Nanobody variants against a cytoplasmic protein from Oceanospirillum

Our target is a cytoplasmic protein from Oceanospirillum, possibly a single domain of it: MIAVPYQELSADALQGLLEDFVTRQGYDTTTVDQGLEDWVLQVKQQLIKGLLVIVFDPVTQSVTVLTQSEYSKRLQNAGH

The starting nanobody, numbered sequentially like the target, is: QVQLVESGGALVQPGGSLRLSCAASGFTVSKSTMRWYRQAPGKEREWVAGITKSEGFQSYEDSVKGRFTISRDDARNTVYLQMNSLKPEDTAVYYCAKFDVDRHRYASNYWGQGTQVTVSS

In silico complex, binder last:
């Protein structure tokens, strides 16, 4: 697994990734108090604070967002 | 208007492979986040895989990671799901979805009709 600094993504790429992340379970934002932009902003702030990490998996060639706690656990398992 | 037509669902044996197609019209697939979902009988629809607009970042649900691959063909305006090493647990109706954000900042998916995949000996 490889951490991807969020600063290395273009603004459009980061926006699209975060929109996908917060909505992947099929959320319909018309039924929640908080709109999509607010959710994306919250996630973006957590990235800036280091609470979330963007991760590239070269085996599956996929990108995901993990909590720092989850990322650390996966690094421990991969390092054994 | 936005239309999504899934195809390629079939009956296959465990360990087999299948390629699903999602032919899109009314929009350009590369400018939208596209997703595959599946729904087994009596279960909630679950997200399987996605490919983001712009950069085309791929993501997968843990149980299909390494077995399924999402891709798109911009020339044919089509999204694919290549499914390898199929298991009985993969039996479901598979739906293609276009993720959309309207001018009021609402986000929702447009859904296709679904295609049935059955994995059984």
């Amino acid at each position: 697994m490889i951490a991807v600094p969020y600063q290395e993504l273009s603004a459009d790429a980061l926006q699209g990734l975060l929109e996908d992340f917060v909505t992947r379970q099929g959320y319909d934002t018309t039924t929640v108090d908080q709109g999509l932009e607010d959710w994306v902003l919250q996630v973006k702030q957590q990235l800036i604070k280091g609470l979330l990490v963007i991760v590239f998996d070269p085996v599956t060639q996929s990108v995901t967002v993990l909590t720092q706690s989850e990322y650390s656990k996966r690094l421990q398992n991969a390092g054994h | 208007q936005v239309q999504l037509v899934e195809s390629g669902g079939a009956l296959v044996q465990p360990g087999g492979s299948l390629r699903l197609s999602c032919a899109a019209s009314g929009f350009t697939v590369s400018k939208s986040t596209m997703r595959w979902y599946r729904q087994a009988p009596g279960k909630e629809r679950e997200w399987v895989a996605g490919i983001t607009k712009s950069e085309g970042f791929q993501s997968y649900e843990d149980s299909v990671k390494g077995r399924f691959t999402i891709s798109r063909d911009d020339a044919r305006n089509t999204v694919y799901l290549q499914m390898n090493s199929l298991k009985p647990e993969d039996t479901a109706v598979y739906y293609c979805a276009k993720f959309d954000v309207d001018r009021h900042r609402y986000a929702s998916n447009y859904w296709g009709q679904g295609t049935q995949v059955t994995v059984s000996s």

The structures and binding effects we discuss are all predicted by a model, and experiments might tell a different story.

We begin with Lys53→Arg in the binder's CDR2 loop, where lysine forms a salt bridge with target Glu19. The substitution is computed to be favorable, and this mutant becomes the running best. Arginine bridges to target Asp12 as well as Glu19, probably because its broad charged tip can span both acids.

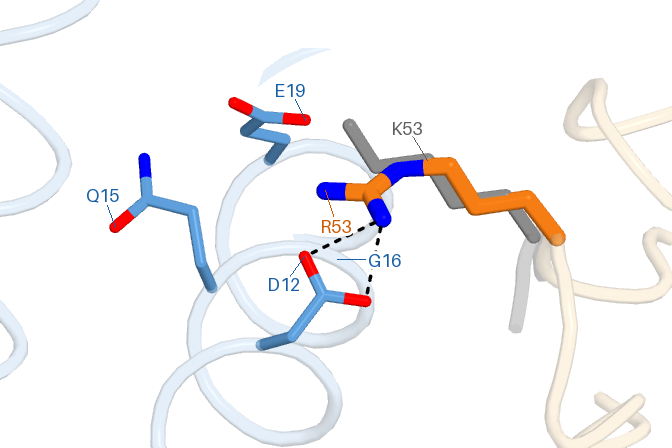
Lys53→Arg near target Asp12, Gln15, Gly16 and Glu19, with the old side chain gray, the new one orange and target residues blue. Dashes in these pictures mark polar contacts in a single prediction; the text counts only contacts that most of the models share.

Next comes Arg35→Ser/Phe99→Tyr. Arg35, in CDR1, makes a salt bridge to target Asp20, hydrogen-bonds to Thr23 and rests against Arg24. Phe99, in CDR3, leans on the same Thr23. The pair is computed to be strongly unfavorable. No reliable binding arrangement emerges, and either substitution could be responsible.

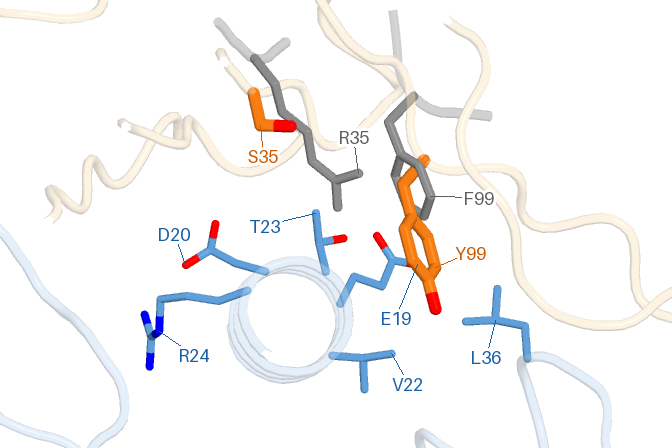
Arg35→Ser/Phe99→Tyr near target Asp20, Thr23 and Arg24.

Arg53→Ala removes the side chain that bridges target Asp12 and Glu19. This is computed to be unfavorable. Alanine has no lasting contact with the target, which suggests that the salt bridges matter.

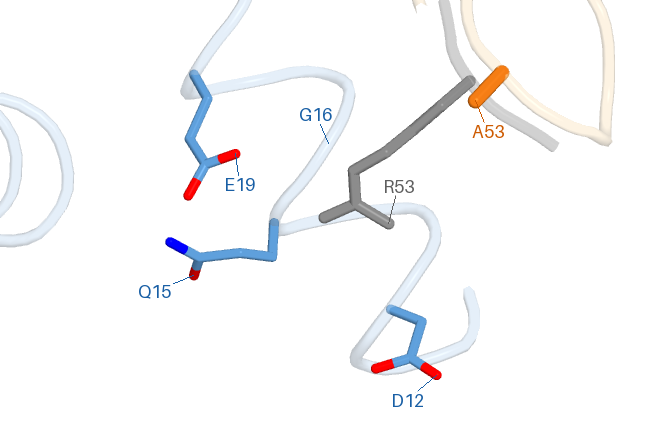
Arg53→Ala near target Asp12 and Glu19.

Arg53→Ser replaces that same bridging arginine with a small polar residue. Here the computed effect is strongly unfavorable, and the binder cannot be placed with confidence. Serine is presumably too short to reach the acids, though the contacts do not explain why it fares worse than alanine.

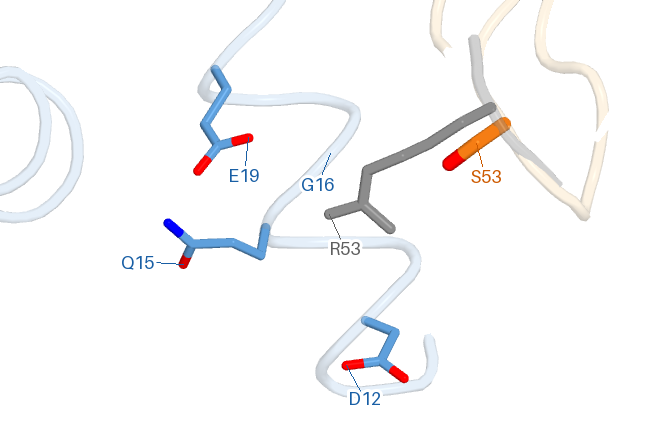
Arg53→Ser near target Asp12 and Glu19.

Now take Thr33→Arg/Phe57→Gly. Thr33, in CDR1, sits against target Asp20, while Phe57, in CDR2, covers target Ala13, Leu17 and Val63. The mutant is computed to be strongly unfavorable, with no dependable model of the complex. Glycine may leave that hydrophobic patch bare, or arginine may crowd the interface.

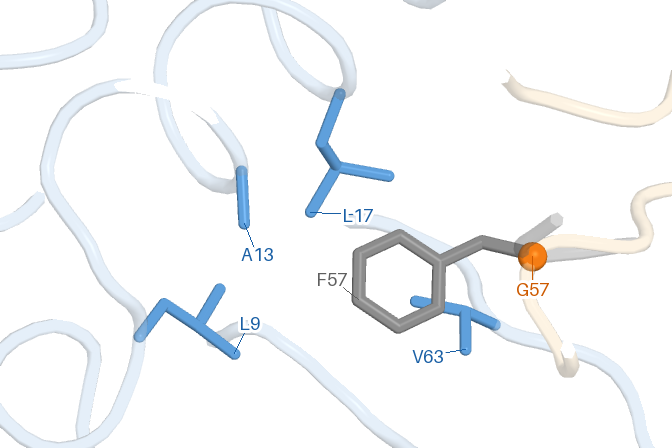
Phe57→Gly, overlaid near target Ala13, Leu17 and Val63.

Arg35→Leu/Ser108→Phe changes the arginine that engages target Asp20, Thr23 and Arg24, plus a CDR3 serine that grazes target Thr29. The result is computed to be unfavorable. The binder docks differently, with Leu35 against target Phe56 and Phe108 lacking a steady partner. Leucine cannot supply the polar bonds that probably help orient the nanobody.

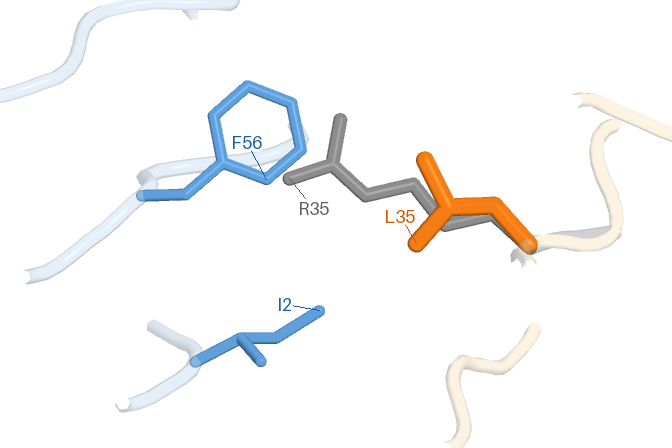
Arg35→Leu, overlaid near target Ile2 and Phe56.

In Thr33→Ala/Asn109→Phe, we replace the threonine beside target Asp20 and a CDR3 asparagine that hydrogen-bonds to the backbone of target Tyr27. The change is computed to be roughly neutral, so the running best stays. The binder sits differently, with Ala33 on target Glu8 and Phe109 on target Phe56. New contacts may offset lost ones.

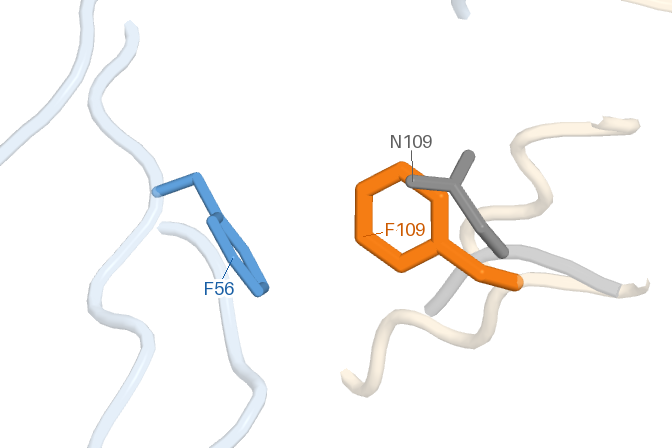
Asn109→Phe, overlaid near target Phe56.

Arg105→Gly/Tyr106→Gly strips two large side chains from CDR3. In the running best, Arg105 has no stable contact, and Tyr106 lies against target Thr30. This mutant is computed to be favorable, and we carry both glycines forward. Gly105 only brushes target Leu36, and Gly106 target Thr31, which hardly explains the gain. Perhaps a smaller, more flexible loop settles more easily.

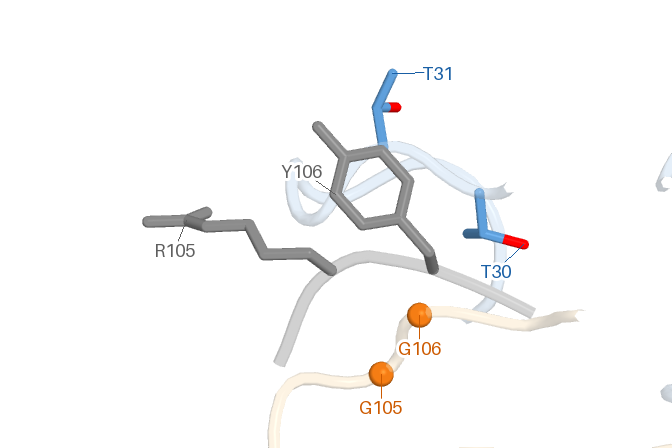
Arg105→Gly/Tyr106→Gly, overlaid near target Thr30 and Thr31.

Phe57→Leu/His104→Tyr alters the ring over target Ala13, Leu17 and Val63, along with a CDR3 histidine that has no regular partner. Together they are computed to be unfavorable. Leu57 keeps target Leu17 and Val63 but loses Ala13, binder Thr52 loses target Asp20, and Tyr104 adds no steady contact. Leucine probably covers the patch less fully, though its effect is not isolated.

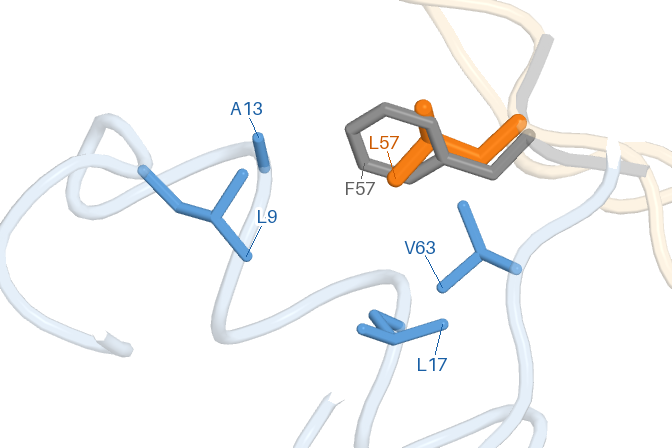
Phe57→Leu near target Ala13, Leu17 and Val63.

Consider Arg35→Tyr/Ser59→Ala. Arg35 contacts target Asp20, Thr23 and Arg24, and Ser59, in CDR2, hydrogen-bonds to that same Arg24. The computed outcome is strongly unfavorable, leaving the binder's position uncertain. A likely cause is disruption of the polar network that both residues share.

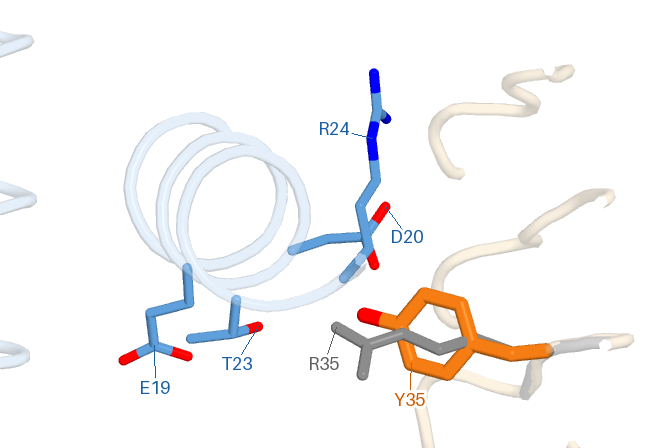
Arg35→Tyr, overlaid near target Asp20, Thr23 and Arg24.

Arg35→Leu/Ser108→Gly again replaces the partner of target Asp20, together with the serine that now skims target Thr30. It is computed to be unfavorable. The binder shifts, Leu35 meets target Phe56, and Gly108 makes no lasting contact. Both Leu35 mutants behave alike despite very different residues at 108, which points toward the missing arginine.

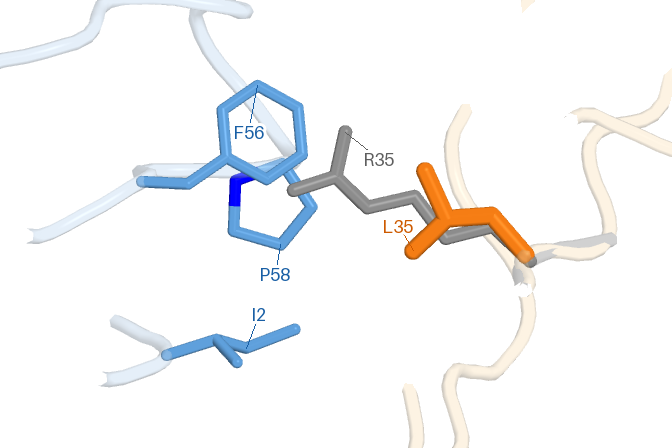
Arg35→Leu, overlaid near target Ile2, Phe56 and Pro58.

With Arg53→Lys/Ser108→Tyr, we change the bridge to target Asp12 and Glu19 and the light contact with target Thr30. This combination is computed to be strongly unfavorable. Lys53 scarcely reaches target Gly16 and Glu19, forming neither salt bridge, and Tyr108 only grazes Thr30. The lost bridges are a plausible cause, although the tyrosine may contribute.

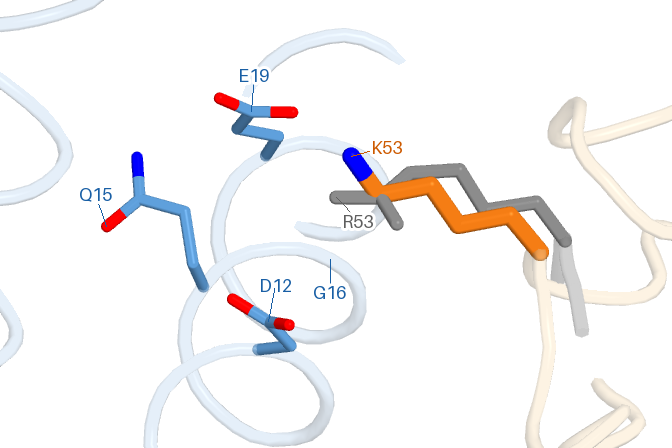
Arg53→Lys near target Asp12, Gly16 and Glu19.

Phe99→Tyr, now on its own, adds a hydroxyl to the ring resting on target Thr23. The substitution is computed to be strongly unfavorable, and no trustworthy complex results. The site may lack room or a hydrogen-bond partner for that hydroxyl. This could also account for the earlier Arg35→Ser/Phe99→Tyr result.

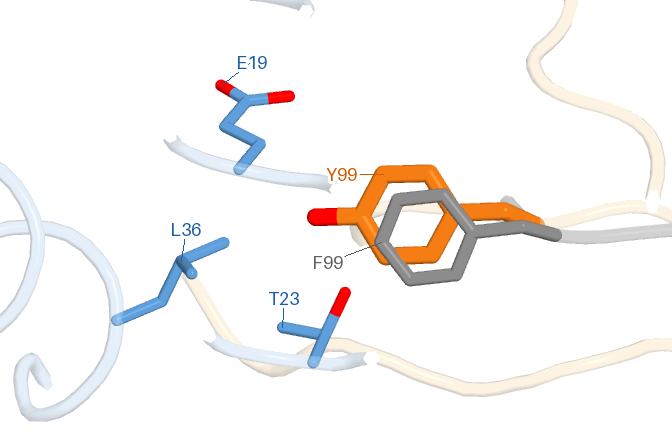
Phe99→Tyr near target Glu19, Thr23 and Leu36.

Arg53→Asp/Phe99→Asn replaces the arginine between target Asp12 and Glu19 and the ring on target Thr23. We get a strongly unfavorable computed effect, without a reliable placement. Aspartate would be expected to repel the acids, and asparagine offers little nonpolar surface, but we cannot separate their effects.

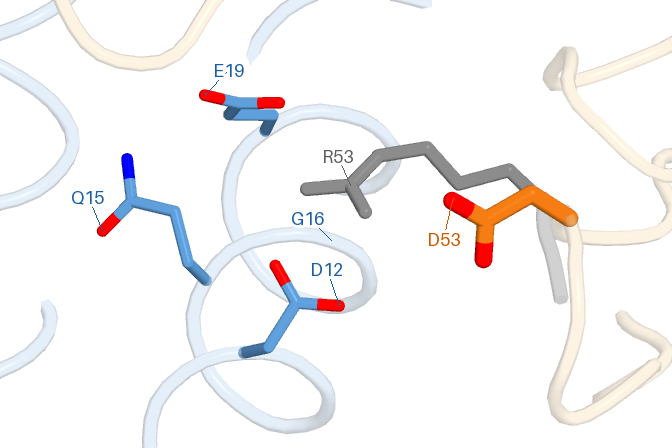
Arg53→Asp, overlaid near target Asp12 and Glu19.

Arg53→Tyr/Asp102→Trp exchanges the same bridging arginine and a CDR3 aspartate that has no steady target contact. This mutant is computed to be strongly unfavorable, and its docking is unresolved. Tyrosine's lack of positive charge fits the pattern at 53, though the bulky tryptophan could also interfere.

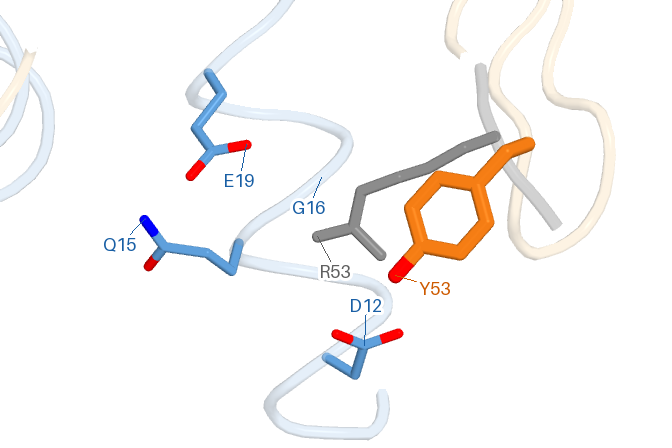
Arg53→Tyr, overlaid near target Asp12 and Glu19.

We turn to Glu55→Tyr/Gln58→Lys, both in CDR2. Glu55 touches target Ala13 and lies near the similarly charged Asp12, while Gln58 shares a backbone-to-backbone hydrogen bond with target Val63. The pair is computed to be favorable and joins the running best. Tyr55 still touches Ala13, Lys58 keeps the backbone bond, and binder Phe57 now also reaches target Leu9. Relief of charge repulsion is a reasonable explanation, but neither substitution is tested alone.

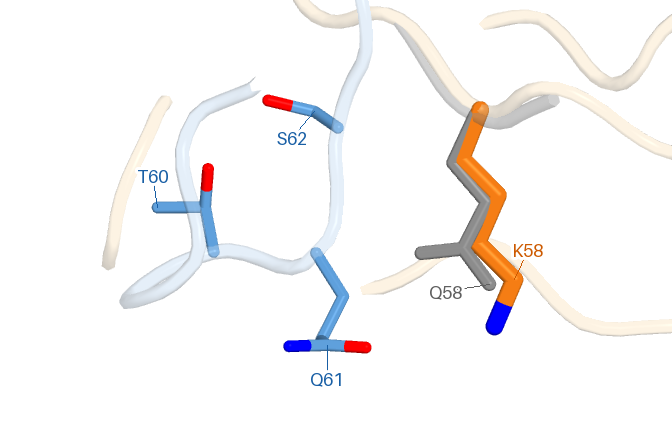
Gln58→Lys near target Thr60, Gln61 and Ser62.

Lys58→Phe changes the residue whose backbone pairs with target Val63. It is computed to make little difference, so lysine stays. Phenylalanine keeps the bond and adds contact with target Ser62, while binder Thr52 gains target Gly16. Position 58 seems to work mainly through its backbone.

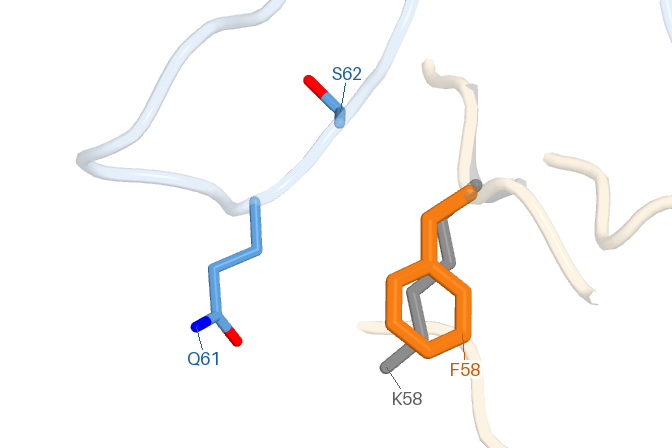
Lys58→Phe near target Gln61 and Ser62.

The best design overall carries Lys53→Arg/Glu55→Tyr/Gln58→Lys/Arg105→Gly/Tyr106→Gly. It is computed to be far more favorable than the start, with moderate confidence in its predicted interface.

Its sequence is: QVQLVESGGALVQPGGSLRLSCAASGFTVSKSTMRWYRQAPGKEREWVAGITRSYGFKSYEDSVKGRFTISRDDARNTVYLQMNSLKPEDTAVYYCAKFDVDRHGGASNYWGQGTQVTVSS

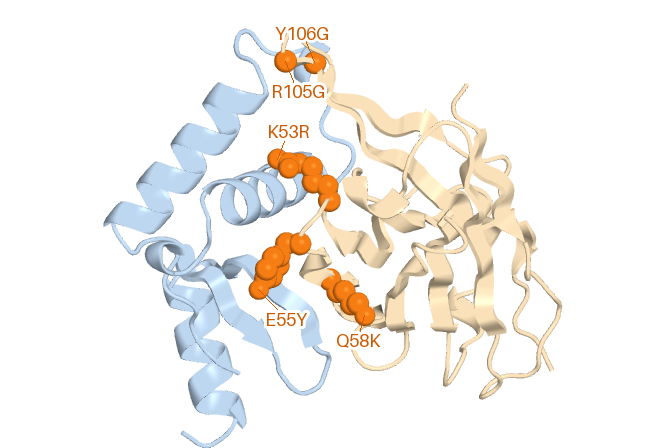
The final complex, with the target pale blue, the binder pale orange and side chains that differ from the start as orange spheres.

So what does this target want? The predictions favor arginines facing its acidic helix: binder Arg53 for target Asp12 and Glu19, and binder Arg35 for target Asp20 and Thr23. They also favor phenylalanine at binder position 99, against Thr23, and at 57, over the hydrophobic patch around target Leu17 and Val63. Single substitutions support the choices at 53 and 99, whereas the evidence at 35 and 57 comes only from pairs.

Around that core, the predictions favor glycines at binder positions 105 and 106 together, and an uncharged tyrosine at 55 alongside lysine or phenylalanine at 58, whose backbone pairs with the target's strand. They argue against replacing either arginine, shrinking the ring at 57, adding a hydroxyl at 99 and, more tentatively, placing an acid beside target Asp12.